# A helical minibinder against a leucine-rich Schistocerca protein

The target is a leucine-rich melanocyte differentiation-associated protein-like sequence from Schistocerca, possibly a single domain of a larger protein. The site is mostly helical, with a long run of hydrophobic side chains and a neighbouring surface of mixed aromatic and charged residues.

Target: MTSLTSHVYVDQRDNADITPYENERLSLVDENLSHMPYNVVDSYGILLKILDLTRNKFKNLDFLSEFPNLTSLILDRNELDSETILPHLPNLQLLWLNYNKVDELFPFIRNLQRSCPNLRFLSMMGNPAAPSYLNGGTVYEHIQYRLFVISWFPHLIHLDDRYVTIHEKKEANRLFCRPFLERLAMRGGVFDTISSVLLAIERYFHRGHNRSTVI

Starting binder: MSLEEQGAYLLRKGDELMDLLALAQQAEADGDKKKVRKYRSKLRKLYFKVKKEFKEFKKEVAEAQ

Folding the sequences together gives this model.
């Protein structure tokens, strides 16, 4: 029995062999991968619900479009950065991307919400964009990070190491206005929505002027 | 681009404006003056662009009657 590639092991052994695929789950942990081999896609693409890619070297994720039925994706300890884009994964509910290289939340979180609108579980601990006491972030910075992320994912029930509380959802809504803007767009159409947004921005800059100088 | 496509585009830009506003306000609360300057600058640039594009959209909608 021979491997089909030097980096990826998809074992074609007899019934006595161990395979990384079981119950719609594939685990390719610590395989030094930077791209998804074609034979994995060909063998498991549409079958797969759970994909664990922990401890690889992934940065480009375009290959995930070949796994349309994923519900859980683990990308811990890879090379993801703020420019990384996931393809559309409408069924994805769990995403772990701890210990990657994401160093700015925006537009990463917006792009992530658009690719994975139904996320319920998200973890991105150990990224520069996720301040905590572990990377020199203050408690205040950590709380603001959590609320910003929560404001983008209306179905999110767990972020990082703990559940999202009702208080956090209300506070995120209040601070970031993201769900309010969505509700306004649904009710009032383009004219009302954009008018309201422009007015909110104008009020923000006007308040700054009043604090600095008399207008 | 069609009026429907322009409308969807403007809604996406509205989302971007509100996100930049939130980031600027968060940076103010954090006391991070570099990020305040960064996000306020981005917010101001996008605001004027969207304001202009919205004015044109309103004009085109009125003319399409």
């Amino acid at each position: 029995m021979t491997s089909l590639t030097s980096h990826v092991y998809v074992d074609q052994r007899d019934n006595a062999d161990i395979t990384p695929y079981e119950n719609e789950r594939l685990s390719l942990v610590d395989e030094n991968l930077s791209h998804m081999p074609y034979n994995v896609v060909d063998s498991y693409g549409i079958l797969l619900k759970i994909l664990d890619l922990t401890r690889n070297k992934f940065k480009n994720l375009d290959f995930l479009s070949e796994f349309p039925n994923l519900t859980s994706l683990i990308l811990d300890r890879n090379e993801l950065d703020s420019e990384t884009i996931l393809p559309h994964l409408p069924n994805l509910q769990l995403l772990w991307l701890n210990y990657n290289k994401v160093d700015e939340l925006f537009p990463f979180i917006r792009n992530l919400q658009r690719s994975c609108p139904n996320l319920r579980f998200l973890s991105m601990m150990g990224n520069p964009a996720a301040p905590s006491y572990l990377n020199g972030g203050t408690v205040y910075e950590h709380i603001q990070y959590r609320l910003f992320v929560i404001s983008w994912f209306p179905h999110l029930i767990h972020l990082d190491d703990r559940y999202v509380t009702i208080h956090e959802k209300k506070e995120a809504n209040r601070l970031f206005c993201r769900p309010f803007l969505e509700r306004l767009a649904m009710r009032g159409g383009v004219f009302d929505t954009i008018s309201s947004v422009l007015l909110a921005i104008e009020r923000y800059f006007h308040r700054g002027h009043n604090r600095s100088t008399v207008i | 681009m069609s009026l429907e496509e322009q409308g969807a585009y403007l809604l996406r830009k509205g989302d971007e404006l509100m996100d930049l506003l939130a980031l600027a306000q968060q940076a103010e609360a954090d006391g991070d003056k570099k990020k305040v300057r960064k996000y306020r600058s981005k917010l101001r640039k996008l605001y004027f662009k969207v304001k202009k594009e919205f004015k044109e959209f309103k004009k085109e909608v009125a003319e399409a009657q």

The binder has two helices and 65 residues, so every residue numbered above 100 here belongs to the target. Each mutant is built on the reference, meaning the best design so far, and compared with it. All structures and binding effects are computed, and only experiments could confirm them.

## Helix 1 and the middle of the site

The first mutant is L17F, and its predicted affinity is lower than the starting design's. In the reference, L17 of helix 1 rests against the target's V197. The mutant cannot be docked reliably, so we have no new contacts to inspect, but a rigid ring may be too bulky for this spot.

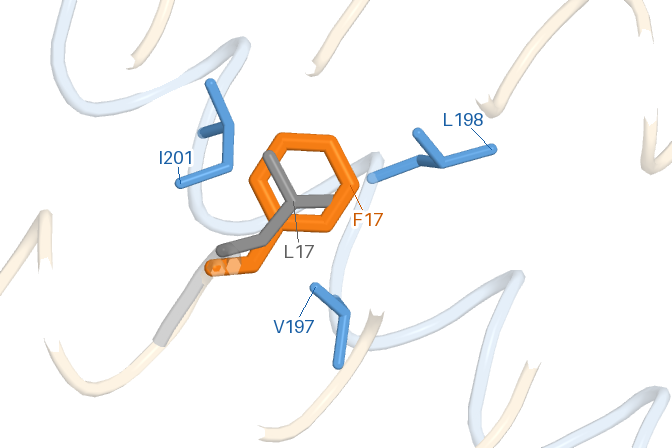
L17F near V197, L198 and I201, with the old side chain in gray, the new one in orange and target residues in blue. In every panel, a dashed line is a polar contact in that particular model; some don't hold up in repeat predictions, and the text doesn't count them.

D19S scores level with the reference. The aspartate, on helix 1, lies against the target's F106 and forms a salt bridge with R110. Serine gives up both and meets W152, while the binder's E16 and L20 take over at F106. The exchange appears even, and D19 stays.

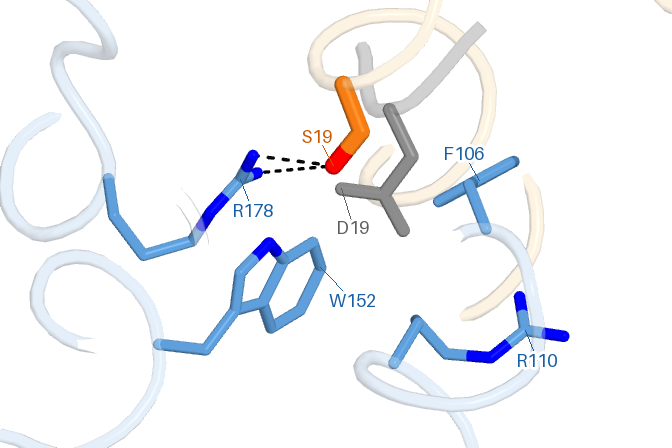
D19S with the target's F106, R110, W152 and R178.

The combination of L11W, R44H and Y47P underperforms in silico. L11 normally contacts the target's V190 and T193, R44 leans on F205, and Y47 covers L198 and I201 while hydrogen-bonding to E202. No dependable pose emerges for the mutant. Proline inside helix 2 is an obvious suspect because it interrupts backbone hydrogen bonding, though the mutations cannot be judged separately.

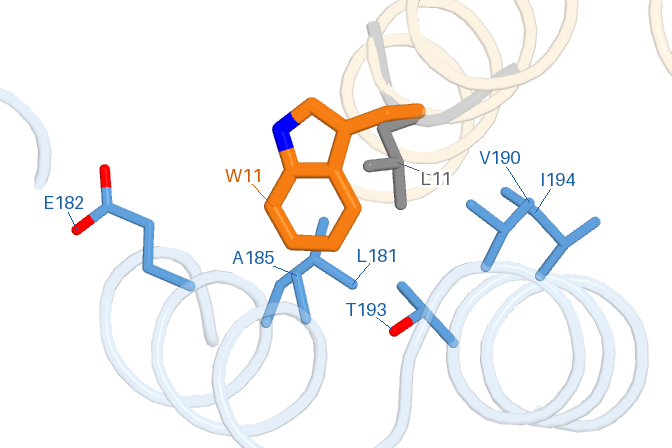
L11W laid onto the earlier design's pose, near the target's L181, E182, A185, V190, T193 and I194.

With Q26F, predicted affinity is essentially unchanged. The glutamine on helix 1 only grazes the target's F148, whereas the ring reaches L105, and a salt bridge appears between the binder's D15 and R114. These additions bring no clear advantage, and the reference stands.

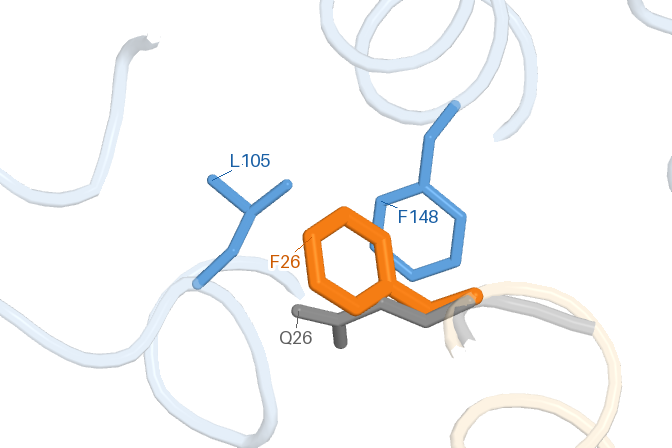
Q26F near the target's L105 and F148, with the old binder laid onto the new pose.

L10I, D15M and L17F together give a predicted loss. In the reference, L10 sits against the target's V190 and I194, D15 brushes R114 and R178, and L17 meets V197. The mutant's placement is too uncertain to read. L17F was unfavorable alone and could account for this, which leaves the other two mutations unresolved.

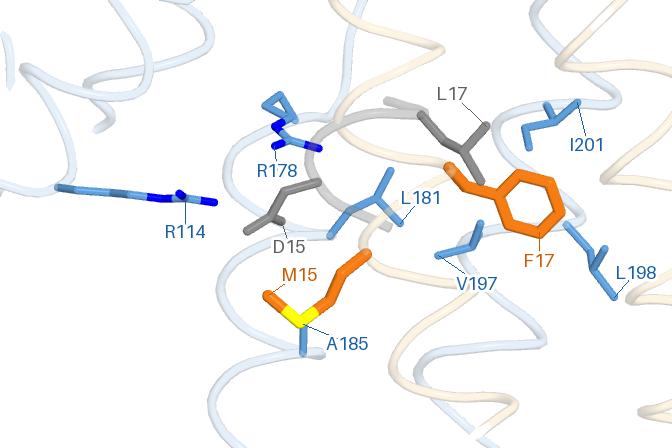
L17F and D15M among the target's R114, R178, L181, A185, V197, L198 and I201.

## Around the target's I201 and Y204

L21M is predicted to bind about as tightly as the reference. Methionine keeps leucine's contacts from helix 1 to the target's I201 and Y204, and a few others appear, including a hydrogen bond from the binder's Q25 to the L175 backbone. Either aliphatic side chain seems adequate, and leucine is retained.

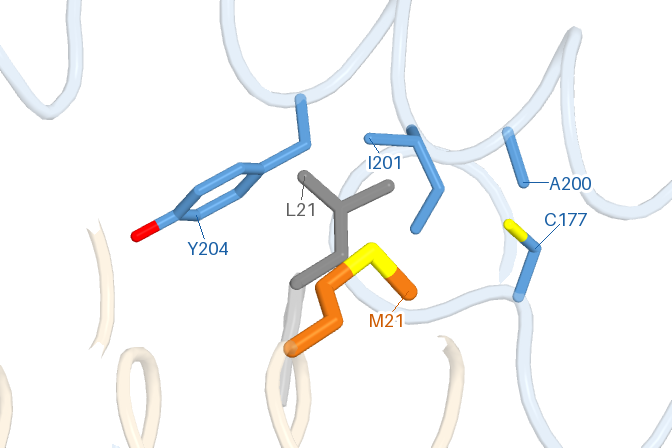
L21M beside the target's C177, A200, I201 and Y204.

R40V also makes little computed difference. R40, on helix 2, hydrogen-bonds to the target's Y204 and lies across it and F205. Valine keeps only the nonpolar contact with Y204, but the pose shifts and the binder's Y47 picks up F205, perhaps in compensation. The reference keeps its arginine.

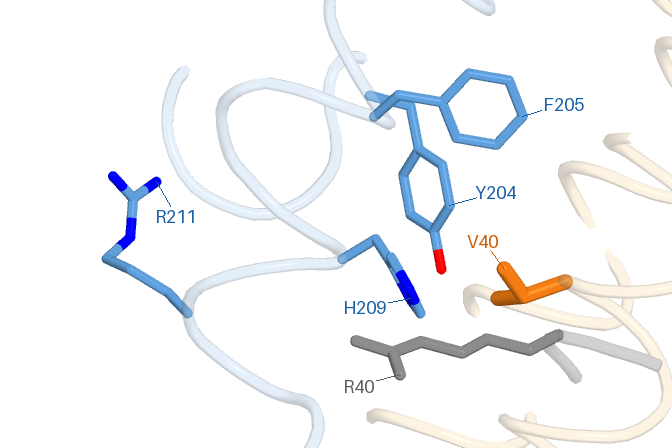
R40V with the target's Y204, F205, H209 and R211.

A mutant carrying E16P, L20I and Y47F scores below the reference. Neither E16 nor L20 has a persistent target contact in the starting design, while Y47 engages L198, I201 and E202. The mutant has no trustworthy pose. Phenylalanine lacks the hydroxyl for the E202 hydrogen bond, and proline probably distorts helix 1, so there is more than one plausible cause.

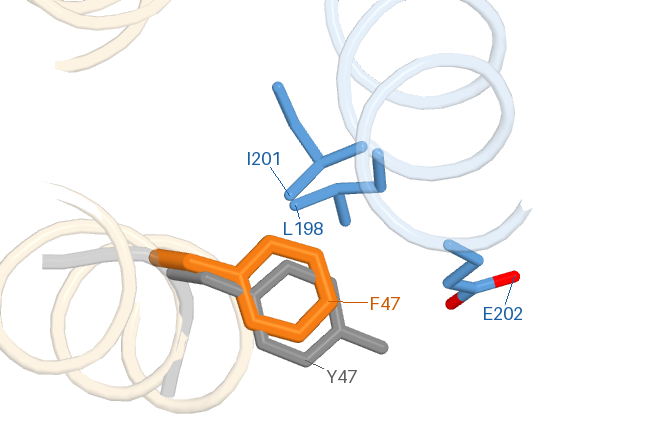
Y47F laid onto the earlier design's pose, near the target's L198, I201 and E202.

## The two ends of helix 1

A8K, Q25K and Q26F together give a predicted gain, and this mutant becomes the reference. Where A8 had no steady partner, K8 forms a salt bridge with the target's E182, and the nearby binder residue L11 extends its contacts to L181, E182 and A185. K25 lies against Y204, as the glutamine did. F26 replaces a glancing contact at F148 with packing against Q144, L175 and F176, a suitable setting for an aromatic ring.

Helix 1 thus looks better held at both ends, although the binder's L10 and F57 let go of V190 and K51 leaves L198. Q26F alone was neutral and sat differently, so the gain can only be assigned to the set.

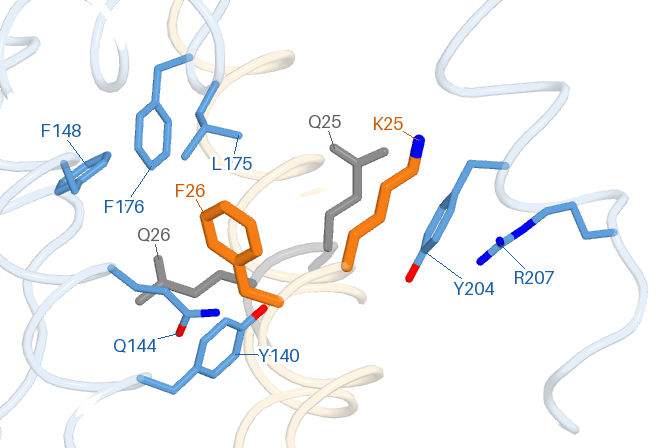
Q26F and Q25K with the target's Y140, Q144, F148, L175, F176, Y204 and R207.

L11N is predicted to bind more weakly. The leucine nestles among the target's L181, E182, A185, V190, T193 and I194, whereas asparagine merely skims V190, T193 and I194. The binder's D15 also loses F180 and its hydrogen bond to the L181 backbone. A shorter, polar side chain probably leaves this largely hydrophobic pocket underfilled and loosens the neighbouring contacts.

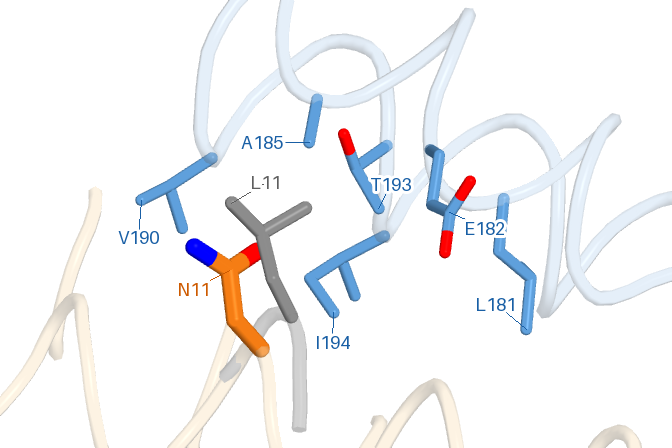
L11N among the target's L181, E182, A185, V190, T193 and I194.

## Helix 2 and the edges of the interface

For F48E, predicted affinity is lower. Neither side chain at this helix 2 position holds a steady contact with the target, though the binder's R40 loses F205. The contacts do little to explain the result; an effect on the binder's own structure is possible.

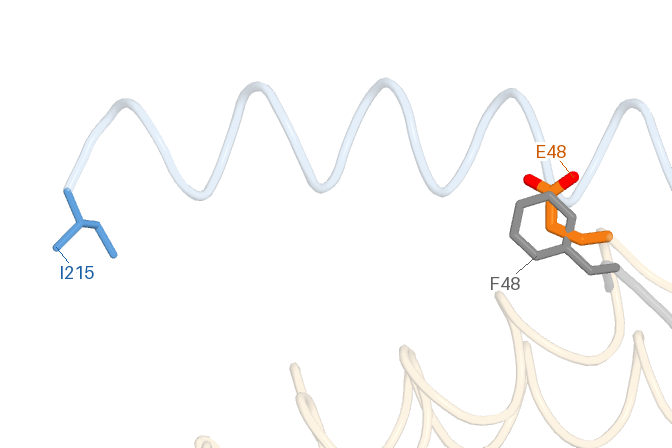
F48E with the target's I215.

V61A neither outperforms nor underperforms in silico. Near the end of helix 2, alanine still touches the target's F191 as valine did, and the binder's F57 regains V190. A small side chain seems sufficient here, but the mutation is not carried forward.

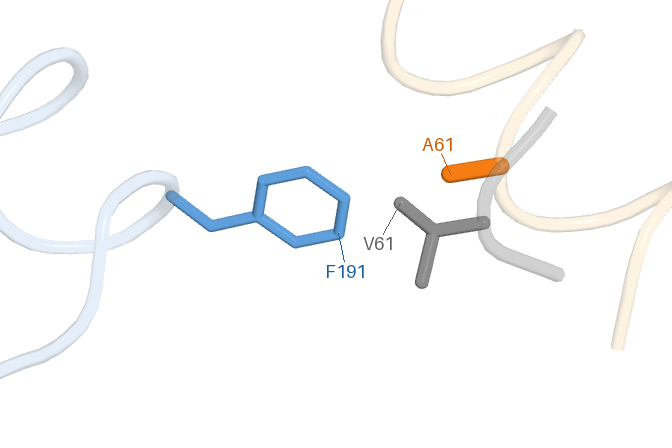
V61A beside the target's F191.

A29L scores below the reference. The alanine, late in helix 1, has a faint contact with the target's Y140, and leucine finds no lasting partner. Elsewhere, the binder's D15 loses F180, L20 loses F106 and V50 loses L198. The extra bulk may disturb how the binder sits, although no direct contact shows how.

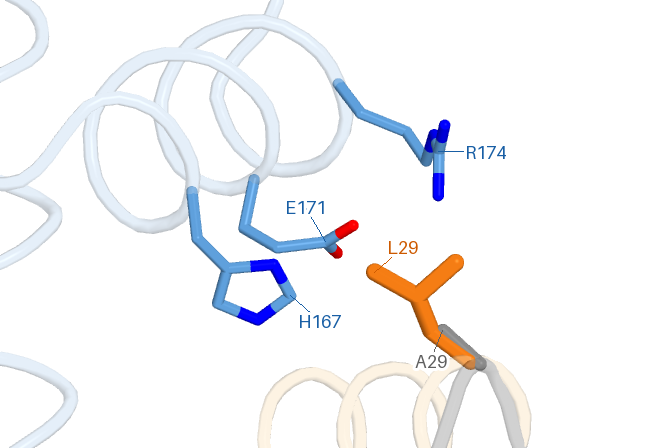
A29L near the target's H167, E171 and R174, with the old binder laid onto the new pose.

Combining F26H, K38N and R40M produces a predicted loss. H26 keeps the target's L175 but drops Q144 and F176. N38 gives up the lysine's salt bridge with E104, and M40 still covers Y204 and F205 without the hydrogen bond. The binder's L11 also slips from L181, E182 and I194. Since R40V was tolerated on the starting design, I suspect the other two mutations more, but neither is tested alone.

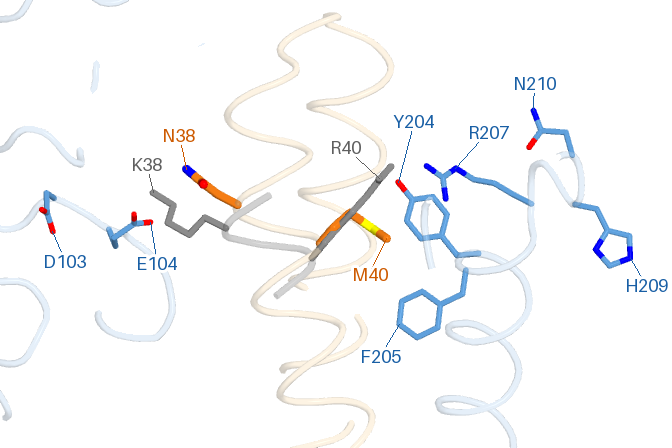
R40M and K38N with the target's D103, E104, Y204, F205, R207, H209 and N210.

## Polar and charged positions on helix 1

D30N outperforms the reference in silico and replaces it. The aspartate rests on the target's Y140, close to the like charge of E141. Asparagine makes only light contact with E141 and Q144, while the binder's F26 gains L105 and Y145. Some contacts further back along the helix lapse, including D19 with W152. Relief of charge repulsion is the likeliest explanation, since the side chain keeps nearly the same shape.

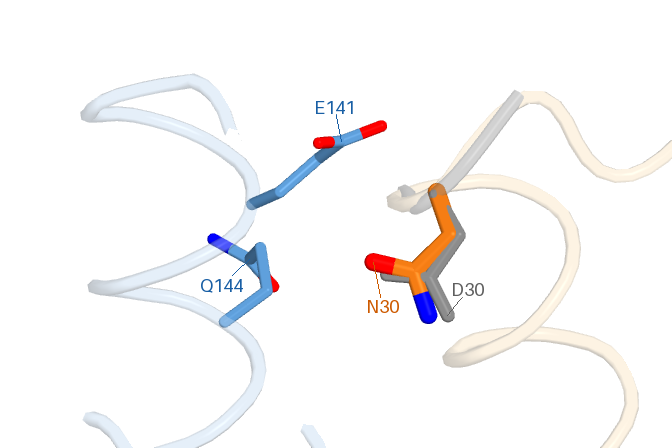
D30N near the target's E141 and Q144, with the old binder laid onto the new pose.

D19S, now made on this reference, is predicted to bind more tightly and is carried forward. Here D19 no longer has its original salt bridge with the target's R110 and only brushes W152 and R178. Serine sits against W152 and hydrogen-bonds to it, and the binder's K8 recovers its pairing with E182, although F26 leaves L105. The same mutation was neutral earlier. It plausibly helps now because there is no salt bridge to sacrifice and the hydroxyl finds a partner.

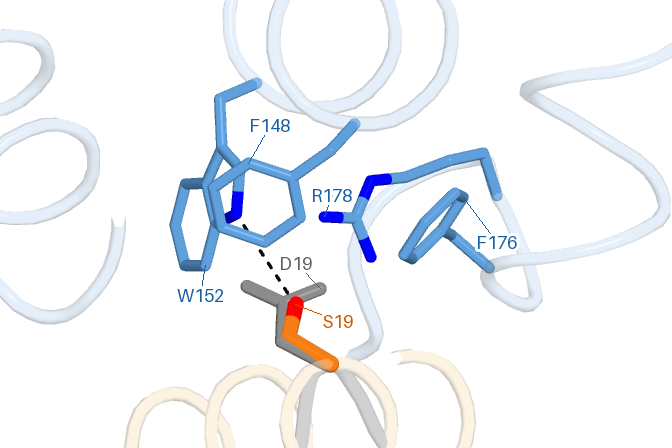
D19S near the target's F148, W152, F176 and R178, with the old binder laid onto the new pose.

With R12E, predicted affinity is much lower. R12 lies against the target's R114 despite their like charges. Glutamate makes a salt bridge with R114, and a backbone hydrogen bond links the position to R110, which looks attractive locally. However, the binder's K8 and L11 both lose E182. The new pairing may come at the expense of a more valuable arrangement at the start of the helix.

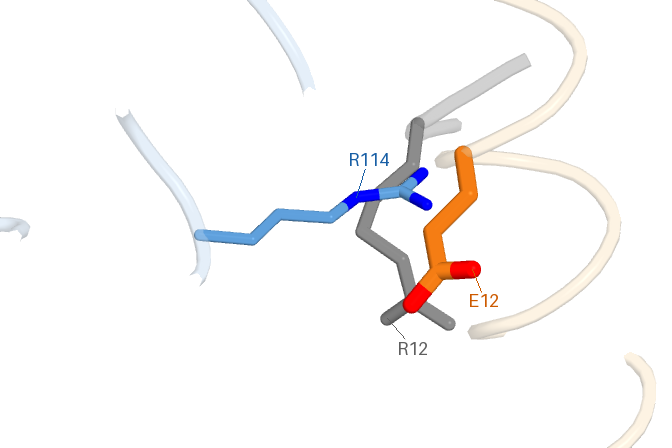
R12E beside the target's R114.

R12K likewise scores far below the reference. Lysine keeps the positive charge but has no steady target contact; K8 again loses the target's E182, and L11 loses L181. With both replacements faring poorly, charge alone cannot be the explanation. Arginine's flat guanidinium group can stack against another arginine, and such a contact with R114 may help position helix 1.

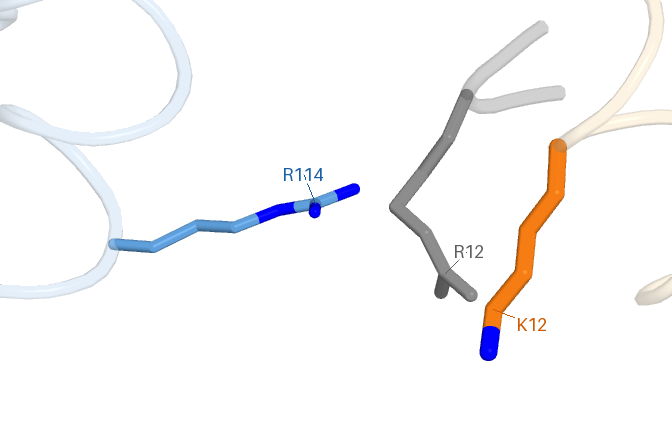
R12K beside the target's R114.

## What the target asks of a binder

The best design carries A8K, D19S, Q25K, Q26F and D30N, and its predicted affinity is much higher than the starting design's. Its interface is modelled with confidence.

Final binder: MSLEEQGKYLLRKGDELMSLLALAKFAEANGDKKKVRKYRSKLRKLYFKVKKEFKEFKKEVAEAQ

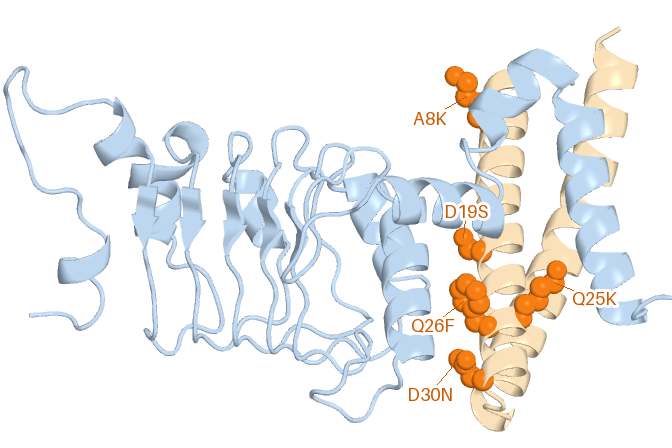
The final complex, with the target in pale blue, the binder in pale orange and side chains that differ from the start as orange spheres.

The predictions favor aliphatic side chains along the target's hydrophobic stretch. Leucine suits binder position 11, in the pocket around L181, V190 and I194, and position 17, against V197. Leucine or methionine serves at 21, against I201 and Y204. On helix 2, the binder's L43 and Y47 cover the region around I201, with Y47 hydrogen-bonding to E202, while F54 and F57 meet F191. These four were never varied singly, so their importance is inferred from the model. Positions 40 and 61 tolerate smaller side chains.

Around that core, the predictions favor arginine at binder position 12 beside R114, serine at 19 beside W152 once the other mutations are present, and neutral asparagine at 30, which avoids repelling E141 and hydrogen-bonds to Q144 in the final model. Lysine at 8 near E182, lysine at 25 on Y204 and phenylalanine at 26 against L175 and F176 are supported as a group.

The predictions argue against asparagine at 11, phenylalanine at 17, leucine at 29, glutamate at 48, and either glutamate or lysine at 12. Helical prolines are also suspect, though they were tried only in combination. Above all, a new salt bridge is not enough to expect tighter binding: the computed outcome also depends on what the rest of the helix gives up.